The target was protein RnfH from Azotobacter vinelandii.

Target sequence: MRVSVVYADPAKPLQLSCKVEDGCSVEQAIQQSGVLRCCPDIDLKKQKVGVFGKFVKLDSPLKDGDRIEIYQRVTRVDDDDDDDDD

Starting antibody Fv, numbered sequentially along each chain: VH: EVQLVQSGAEVKKPGESLKISCKGSGYTFIFTFIGWVRQMPGKGLEWMGMIEPYFSEQRYSPSFQGQVTISADKSITTAYLQWSSLKASDTAMYYCARQLVGDDRQLLDPWGQGTLVTVSS VL: DIVMTQTPLSSPVTLGQPASISCRSSQSLMDADGDFELSWLQQRPGQPPRLLIYKFKRRHSGVPDRFSGSGAGTDFTLKISRVEAEDVGVYYCMQDLVEPDTFGGGTKVEIK

Backbone model:
Amino acid sequence: MRVSVVYADPAKPLQLSCKVEDGCSVEQAIQQSGVLRCCPDIDLKKQKVGVFGKFVKLDSPLKDGDRIEIYQRVTRVDDDDDDDDD
Amino acid sequence: EVQLVQSGAEVKKPGESLKISCKGSGYTFIFTFIGWVRQMPGKGLEWMGMIEPYFSEQRYSPSFQGQVTISADKSITTAYLQWSSLKASDTAMYYCARQLVGDDRQLLDPWGQGTLVTVSS
Amino acid sequence: DIVMTQTPLSSPVTLGQPASISCRSSQSLMDADGDFELSWLQQRPGQPPRLLIYKFKRRHSGVPDRFSGSGAGTDFTLKISRVEAEDVGVYYCMQDLVEPDTFGGGTKVEIK
């Protein structure tokens, strides 16, 4: 089956296509796509992934034509902790 | 300020084509989807599909697959909903809405003002 | 498709009294992070819908604190602690965990 991987670099968004075996996981397809070699700043431990706008797990199965998305890291201040200090 | 401005109301006859627009302003995220929602007179909301405008990739609800075409022109930040041949049953209010993706997910915000489409003989 | 069932269909309330709206999904709305992908929308008469609550309990910017969301799994509730005249309208729950995105049938809140 054929899937694609999109990396959300604001300066230069990247899309790669790859052919994978049926039952391939999200993480396996990301590795096979070569995106991690192209973009060594990707850290799947810290970055969320999705399939066309829906969050998925790295071990989630893929369907033919799925678009895997690697989102940018988002830094958040925990407002609940700040509110507790008040 | 993020805004979505839709094209004006349309009065059409069955069999005519139509393309309505949704122009966005005030945002630049590449995973900012534009969704289309139908509301038939006196009825609830129905998700029709969405488009990711940067790569021009769209997804459709099965109920609307093959019934409409969703497209975008990222150079003018505009999404489109298009019929090749209108039916009287297409009479409805049509909304566009921004569907955000990422850690700070805020689904279907903001909404456009709506485009009323009336299809009658 | 995930079916979203809202109750009641109509909720007439006295000004200043609470209102409670239920939404049930045909399957769990838990996402990969353990949150629930359930939103509440308000549609005032003659207006487009607007977002009230996202991720089942998070109040959207500018939404008064009299609106609160709760729930887990398949069962969710929107509460309005003290209904005001401006709260009249139709309220929709919505899921975006699984395509197609689906809405509940709506609950009309009106002043009696």

All structures and outcomes were computed predictions, not measurements.

For heavy p.Phe31Ile with heavy p.Glu52Asn, predicted binding was lower than for the starting design, which remained the reference. Heavy Phe31 had rested against target Val6, Ala8, Glu69 and Tyr71, while heavy Glu52 had formed a salt bridge with target Arg67. The mutant could not be placed reliably, so its contacts offered no explanation.

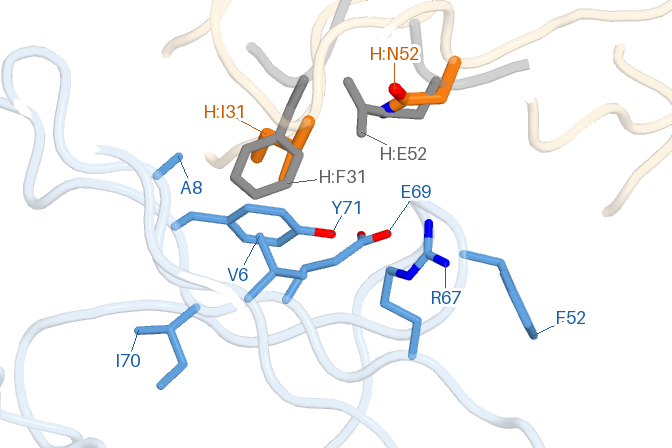
Heavy p.Phe31Ile and p.Glu52Asn near target Val6, Arg67 and Tyr71, with old side chains gray, new ones orange and target residues blue. Dashes in these pictures mark polar contacts in a single prediction; the discussion ignores those that don't recur across predictions.

With heavy p.Gly102Ser, light p.Ala32Pro and light p.Glu99Asn, modelled binding came out far stronger, and this mutant became the reference. Light Pro32 kept alanine's contacts with target Phe55, Val56 and Lys57; the other two only grazed the target. Nearby, heavy Val101 reached target Phe55 and heavy Asp103 gained a hydrogen bond to the target Lys48 backbone. Serine and proline may have steadied their loops, but no swap could be credited alone.

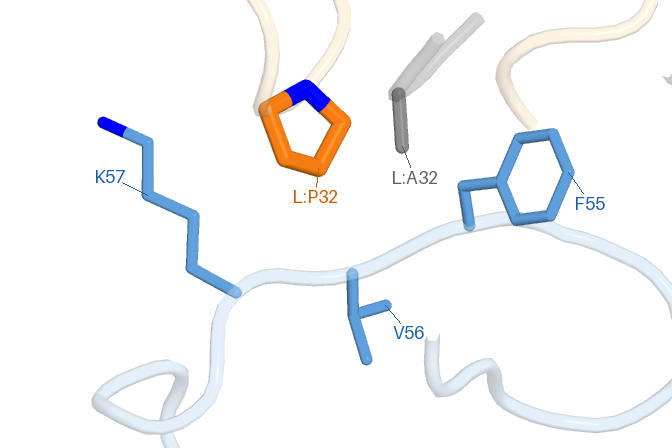
Light p.Ala32Pro beside target Phe55, Val56 and Lys57.

The binder bearing heavy p.Tyr54Ser, p.Gln58Arg and p.Gln106Ala was predicted to stick far worse than the reference. Serine lost tyrosine's contact with target Pro13, and alanine lost glutamine's hydrogen bond to the target Gly53 backbone and its packing against target Phe55. Heavy position 58 stayed peripheral, so shortening the other two side chains seemed the likelier cause.

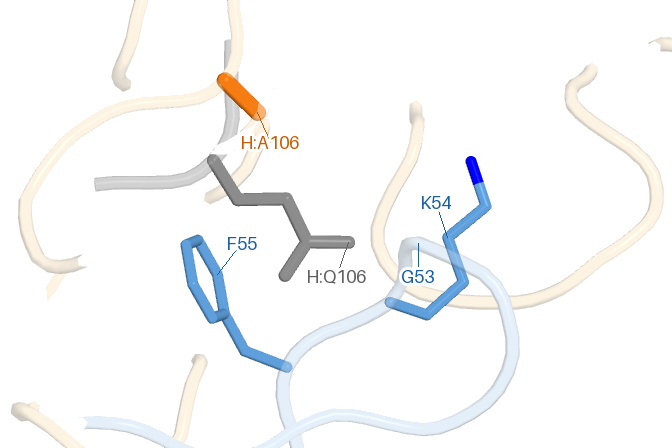
Heavy p.Gln106Ala beside target Gly53, Lys54 and Phe55.

When heavy p.Gln58Ala and p.Ser102Thr were introduced, the computed verdict was essentially no change, and neither was kept. Heavy position 58 still only brushed target Phe52. Threonine, one methyl group larger than serine, met target Val74, but hydrogen bonds were both gained and lost nearby, perhaps cancelling out.

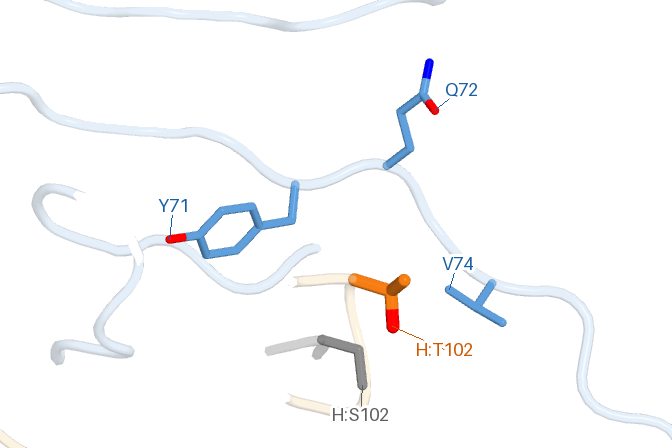
Heavy p.Ser102Thr near target Tyr71, Gln72 and Val74.

Per the model, binding after heavy p.Asp103Ser and p.Arg105Glu moved slightly upward, and both swaps entered the reference. In CDR-H3, Asp103 had hydrogen-bonded to target Lys48; the smaller serine bonded to the backbones of target Lys48, Tyr71 and Gln72. Heavy position 105 hardly touched the target either way. A compact hydroxyl plausibly suited this exposed backbone, although it was not tested alone.

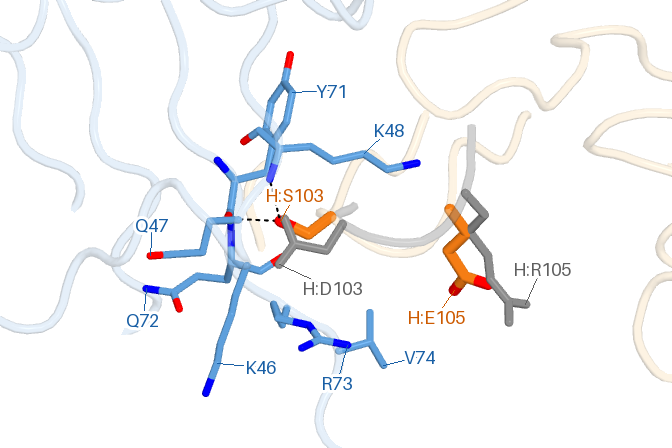
Heavy p.Asp103Ser and p.Arg105Glu with target Lys48, Tyr71 and Gln72.

As a result of heavy p.Glu57Met, heavy p.Arg59Ile and light p.Asp101Trp, much predicted affinity was lost. Both heavy positions still touched target Phe52, but their respective hydrogen bonds to target Gln15 and the Gly65 backbone disappeared, as did the salt bridge from light Asp101 to target Lys54. Hydrophobic bulk apparently could not replace these polar links.

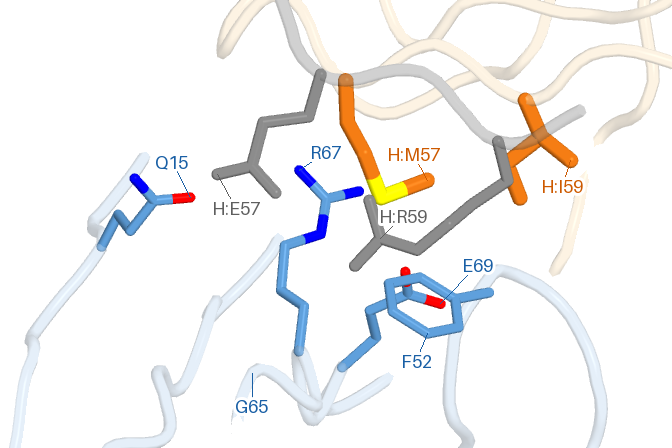
Heavy p.Glu57Met and p.Arg59Ile near target Gln15, Phe52 and Gly65.

For heavy p.Ser102Leu, computed binding was lower. Leucine packed against target Gln72, which serine had only skimmed, but heavy Ser103 lost contact with target Gln47 and heavy Asp104 lost its hydrogen bond to the target Val74 backbone. The larger side chain probably displaced its loop neighbours.

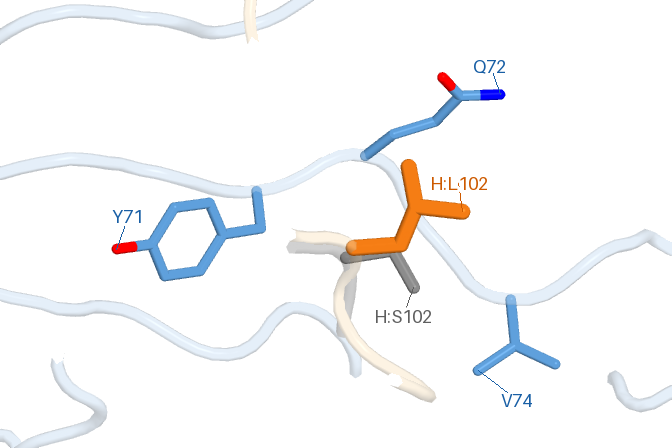
Heavy p.Ser102Leu near target Tyr71, Gln72 and Val74.

With heavy p.Phe31Ile and light p.Pro32Val, predicted binding came out about equal to the reference, which was retained. Isoleucine kept target Val6, Ala8 and Tyr71 while losing Glu69, and valine covered the same residues as proline. Both sites seemed to accept another nonpolar side chain.

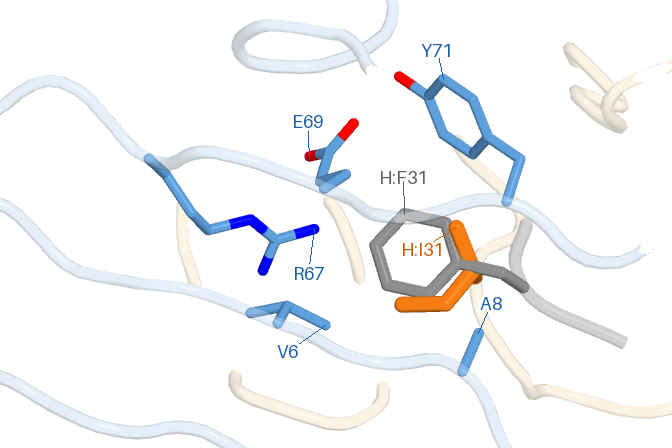
Heavy p.Phe31Ile near target Val6, Ala8, Glu69 and Tyr71.

The binder bearing heavy p.Phe31Ile alone was expected to stick about as well as the reference, and was not adopted. Isoleucine touched target Ala8 and Pro13, giving up Val6, Glu69 and Tyr71. The ring thus appeared dispensable, which cast suspicion on heavy p.Glu52Asn in the first mutant, although the background had since changed.

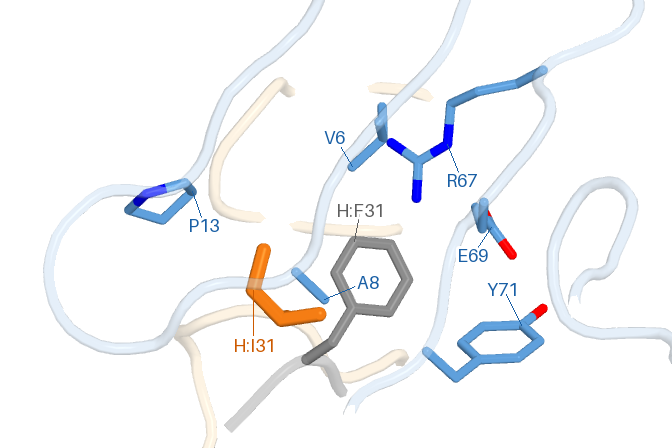
Heavy p.Phe31Ile near target Ala8, Pro13 and Tyr71.

When heavy p.Phe31Trp, heavy p.Tyr54Ile and light p.Leu97Glu were introduced, the modelled verdict was no real change, and the reference stood. Tryptophan lay against target Val6, Ala8 and Pro10, while light position 97 remained marginal. Unlike the earlier serine, heavy Ile54 preserved contact with target Pro13, suggesting that nonpolar packing mattered more there than aromaticity.

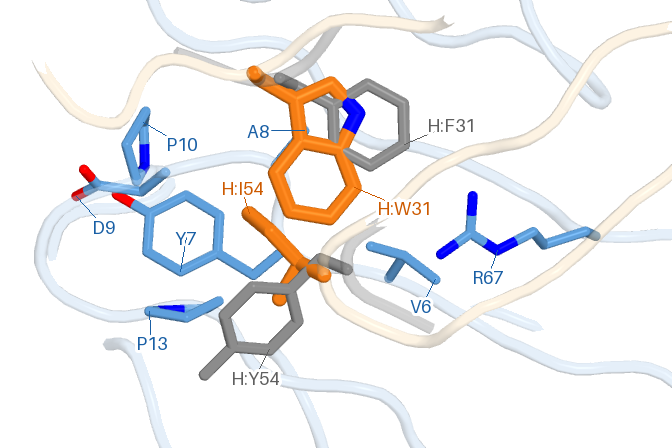
Heavy p.Phe31Trp and p.Tyr54Ile near target Val6, Ala8, Pro10 and Pro13.

Per the model, binding after heavy p.Phe31Ile, heavy p.Phe55Asp and light p.Pro32Val moved downward. The first and third swaps had been neutral together, implicating the aspartate. In CDR-H2, Phe55 had covered target Val6, Pro13, Leu14 and Gln15. Aspartate made a hydrogen bond to target Gln15 and a salt bridge with Arg67, which apparently did not repay the lost packing.

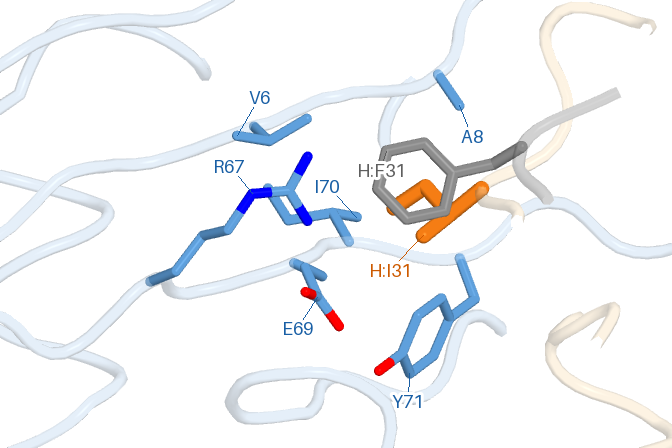
Heavy p.Phe31Ile near target Ala8, Glu69 and Tyr71.

As a result of heavy p.Phe31Ile and light p.Glu37Gln, predicted affinity was neither clearly gained nor lost, and neither swap was kept. Isoleucine again met target Val6, Ala8 and Tyr71. Glutamine loosened the contact that light Glu37 had made with target Phe55, suggesting that this contact contributed little.

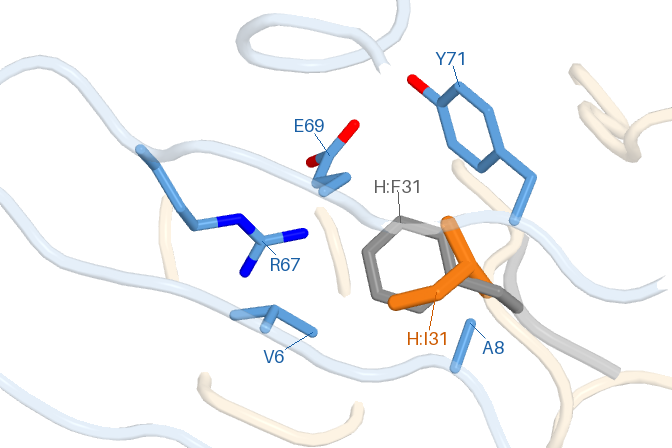
Heavy p.Phe31Ile beside target Val6, Ala8 and Tyr71.

For heavy p.Arg59Trp, heavy p.Glu105Val and light p.Asn99Ala, modelled binding was far lower. Tryptophan leaned on target Phe52 and Arg67 but lost arginine's hydrogen bond to the target Gly65 backbone. Alanine likewise lost asparagine's bond to the target Phe52 backbone, while heavy position 105 stayed peripheral. The two missing bonds were plausible causes, though their effects could not be separated.

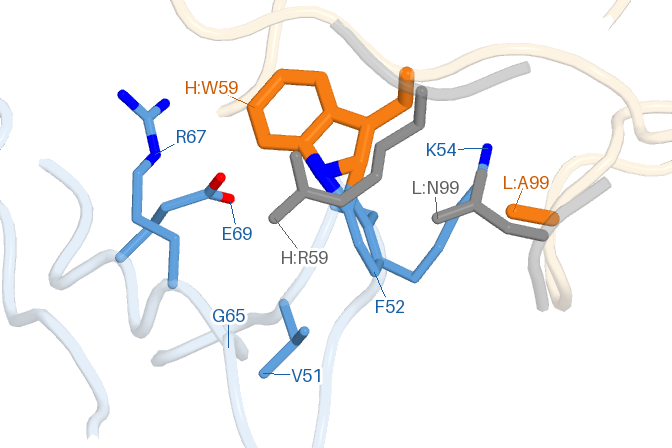
Heavy p.Arg59Trp and light p.Asn99Ala near target Phe52, Lys54 and Gly65.

With heavy p.Phe55Leu and p.Ser102Met, computed binding came out far weaker than for the reference. Leucine retained target Val6 and Gln15 but lost Pro13 and Leu14. Methionine reached target Thr75, while its loop neighbours lost contacts just as they had with heavy Leu102. Reduced coverage at one site and crowding at the other may both have contributed.

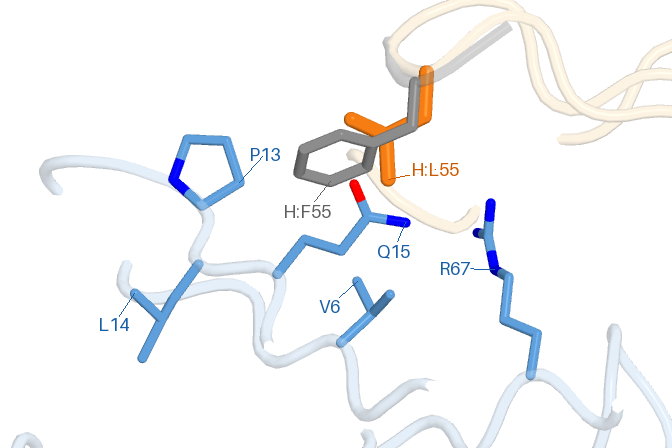
Heavy p.Phe55Leu beside target Val6, Pro13, Leu14 and Gln15.

The binder bearing heavy p.Phe55Glu and p.Asp104Met was predicted to stick worse than the reference. Of the ring's former partners, glutamate kept only target Gln15. Methionine gave up aspartate's salt bridge with target Arg73 and its hydrogen bond to the Val74 backbone. Either the lost nonpolar contact or the lost polar links could have been responsible.

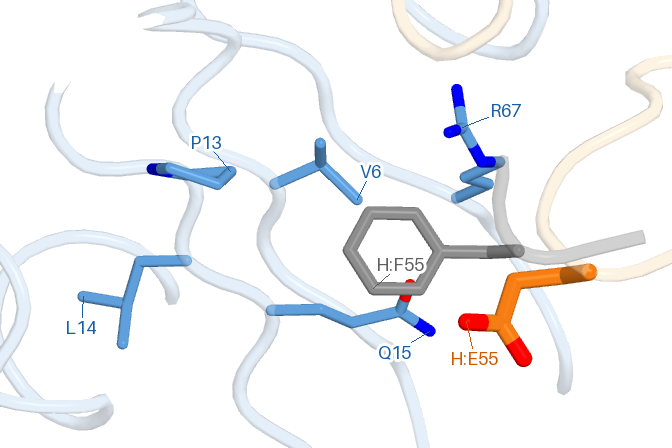
Heavy p.Phe55Glu near target Pro13, Leu14 and Gln15.

When heavy p.Val101Lys and p.Ser102His were introduced, the computed verdict was impairment. Lysine kept valine's contacts with target Phe55 and Tyr71 and bonded to the target Gly53 backbone, but heavy Gln106 lost its own bond there. Histidine touched target Val74. Bulk at heavy position 102 was again suspect, as was a charge placed among aromatic rings.

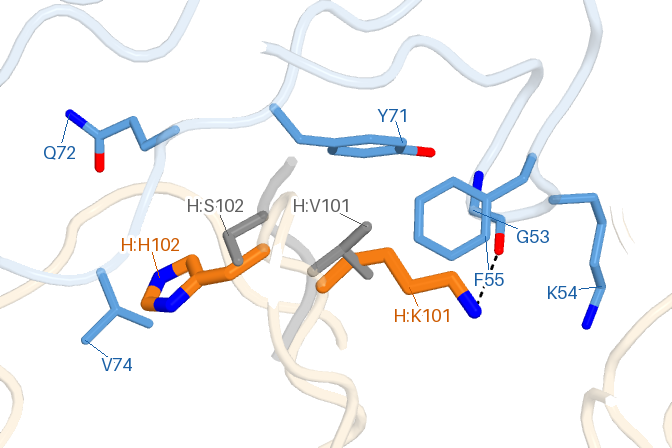
Heavy p.Val101Lys and p.Ser102His near target Gly53, Phe55, Tyr71 and Val74.

Per the model, binding after heavy p.Phe55Thr and light p.Leu97Val moved downward. Threonine lost the ring's packing and merely grazed target Arg67, whereas light position 97 remained at the edge of target Lys54. This again suggested that the patch around target Pro13 needed a broad hydrophobic partner.

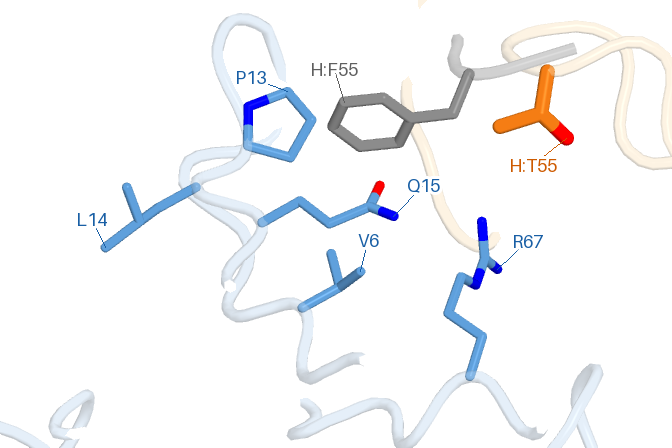
Heavy p.Phe55Thr near target Pro13, Gln15 and Arg67.

As a result of heavy p.Gln99Ile, predicted affinity was gained, and the mutant became the reference. Glutamine had hydrogen-bonded to the target Gly53 backbone, yet isoleucine made no lasting target contact. Elsewhere, heavy Ile30 gained target Ala8 and heavy Phe31 gained target Ile70. The direct contacts did not explain the gain; an effect on the shape of CDR-H3 was one possibility.

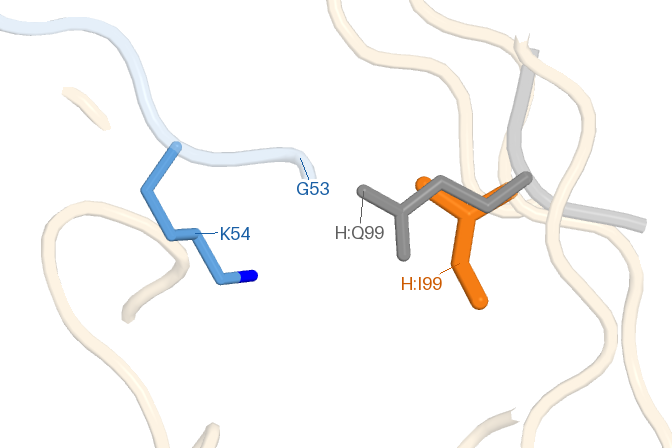
Heavy p.Gln99Ile near target Gly53 and Lys54.

For heavy p.Ile30Leu, modelled binding was roughly steady, and the swap was not kept. In CDR-H1, leucine spread across target Val6, Tyr7 and Ala8, where isoleucine had touched only Ala8. Heavy Phe31 lost target Ala8 in turn, so packing may simply have been redistributed.

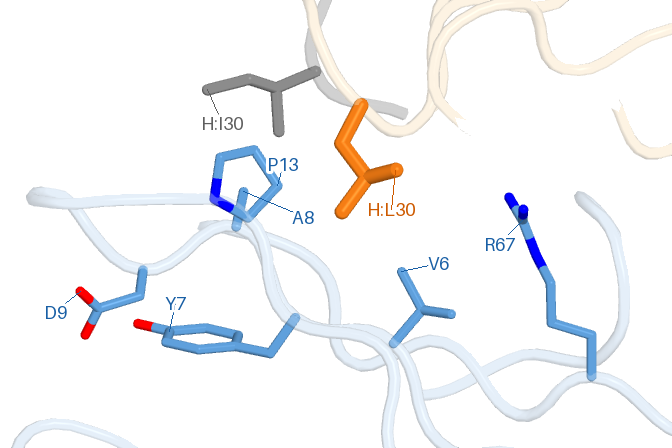
Heavy p.Ile30Leu beside target Val6, Tyr7 and Ala8.

The best design carried heavy p.Gln99Ile, p.Gly102Ser, p.Asp103Ser and p.Arg105Glu with light p.Ala32Pro and p.Glu99Asn, and was predicted to bind far better than the start.

Final sequence: VH: EVQLVQSGAEVKKPGESLKISCKGSGYTFIFTFIGWVRQMPGKGLEWMGMIEPYFSEQRYSPSFQGQVTISADKSITTAYLQWSSLKASDTAMYYCARILVSSDEQLLDPWGQGTLVTVSS VL: DIVMTQTPLSSPVTLGQPASISCRSSQSLMDPDGDFELSWLQQRPGQPPRLLIYKFKRRHSGVPDRFSGSGAGTDFTLKISRVEAEDVGVYYCMQDLVNPDTFGGGTKVEIK

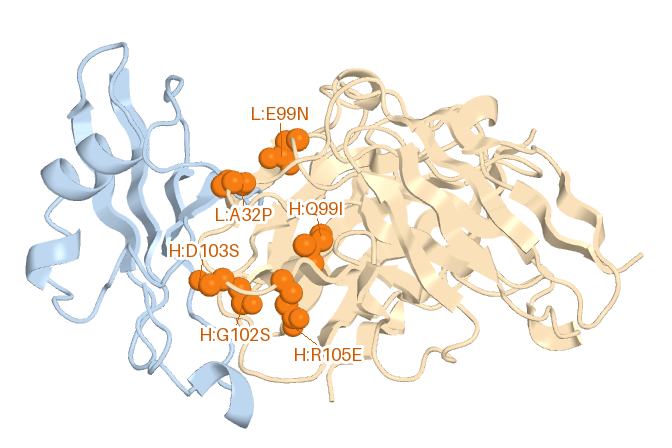
The final complex, with the target pale blue, the binder pale orange and side chains differing from the start as orange spheres.

Overall, the predictions favored nonpolar packing bordered by specific polar links. Around target Pro13, they preferred an aromatic ring at heavy 55 and a sizeable hydrophobic residue at heavy 54, while heavy 30 and 31 tolerated other nonpolar side chains. Target Phe55 was covered by heavy Val101, heavy Gln106 and proline or valine at light 32. In CDR-H3, the favored choices were isoleucine at 99, a small residue at 102 and serine at 103, facing the target backbone.

The predictions also favored retaining heavy Glu52 and Glu57 near target Arg67, light Asp101 opposite target Lys54, and heavy Arg59 and light Asn99 as hydrogen-bond partners for the target backbone, although that evidence came from combined swaps. They argued against bulk at heavy 102, smaller or charged residues at heavy 55, and trading these polar links for hydrophobic side chains.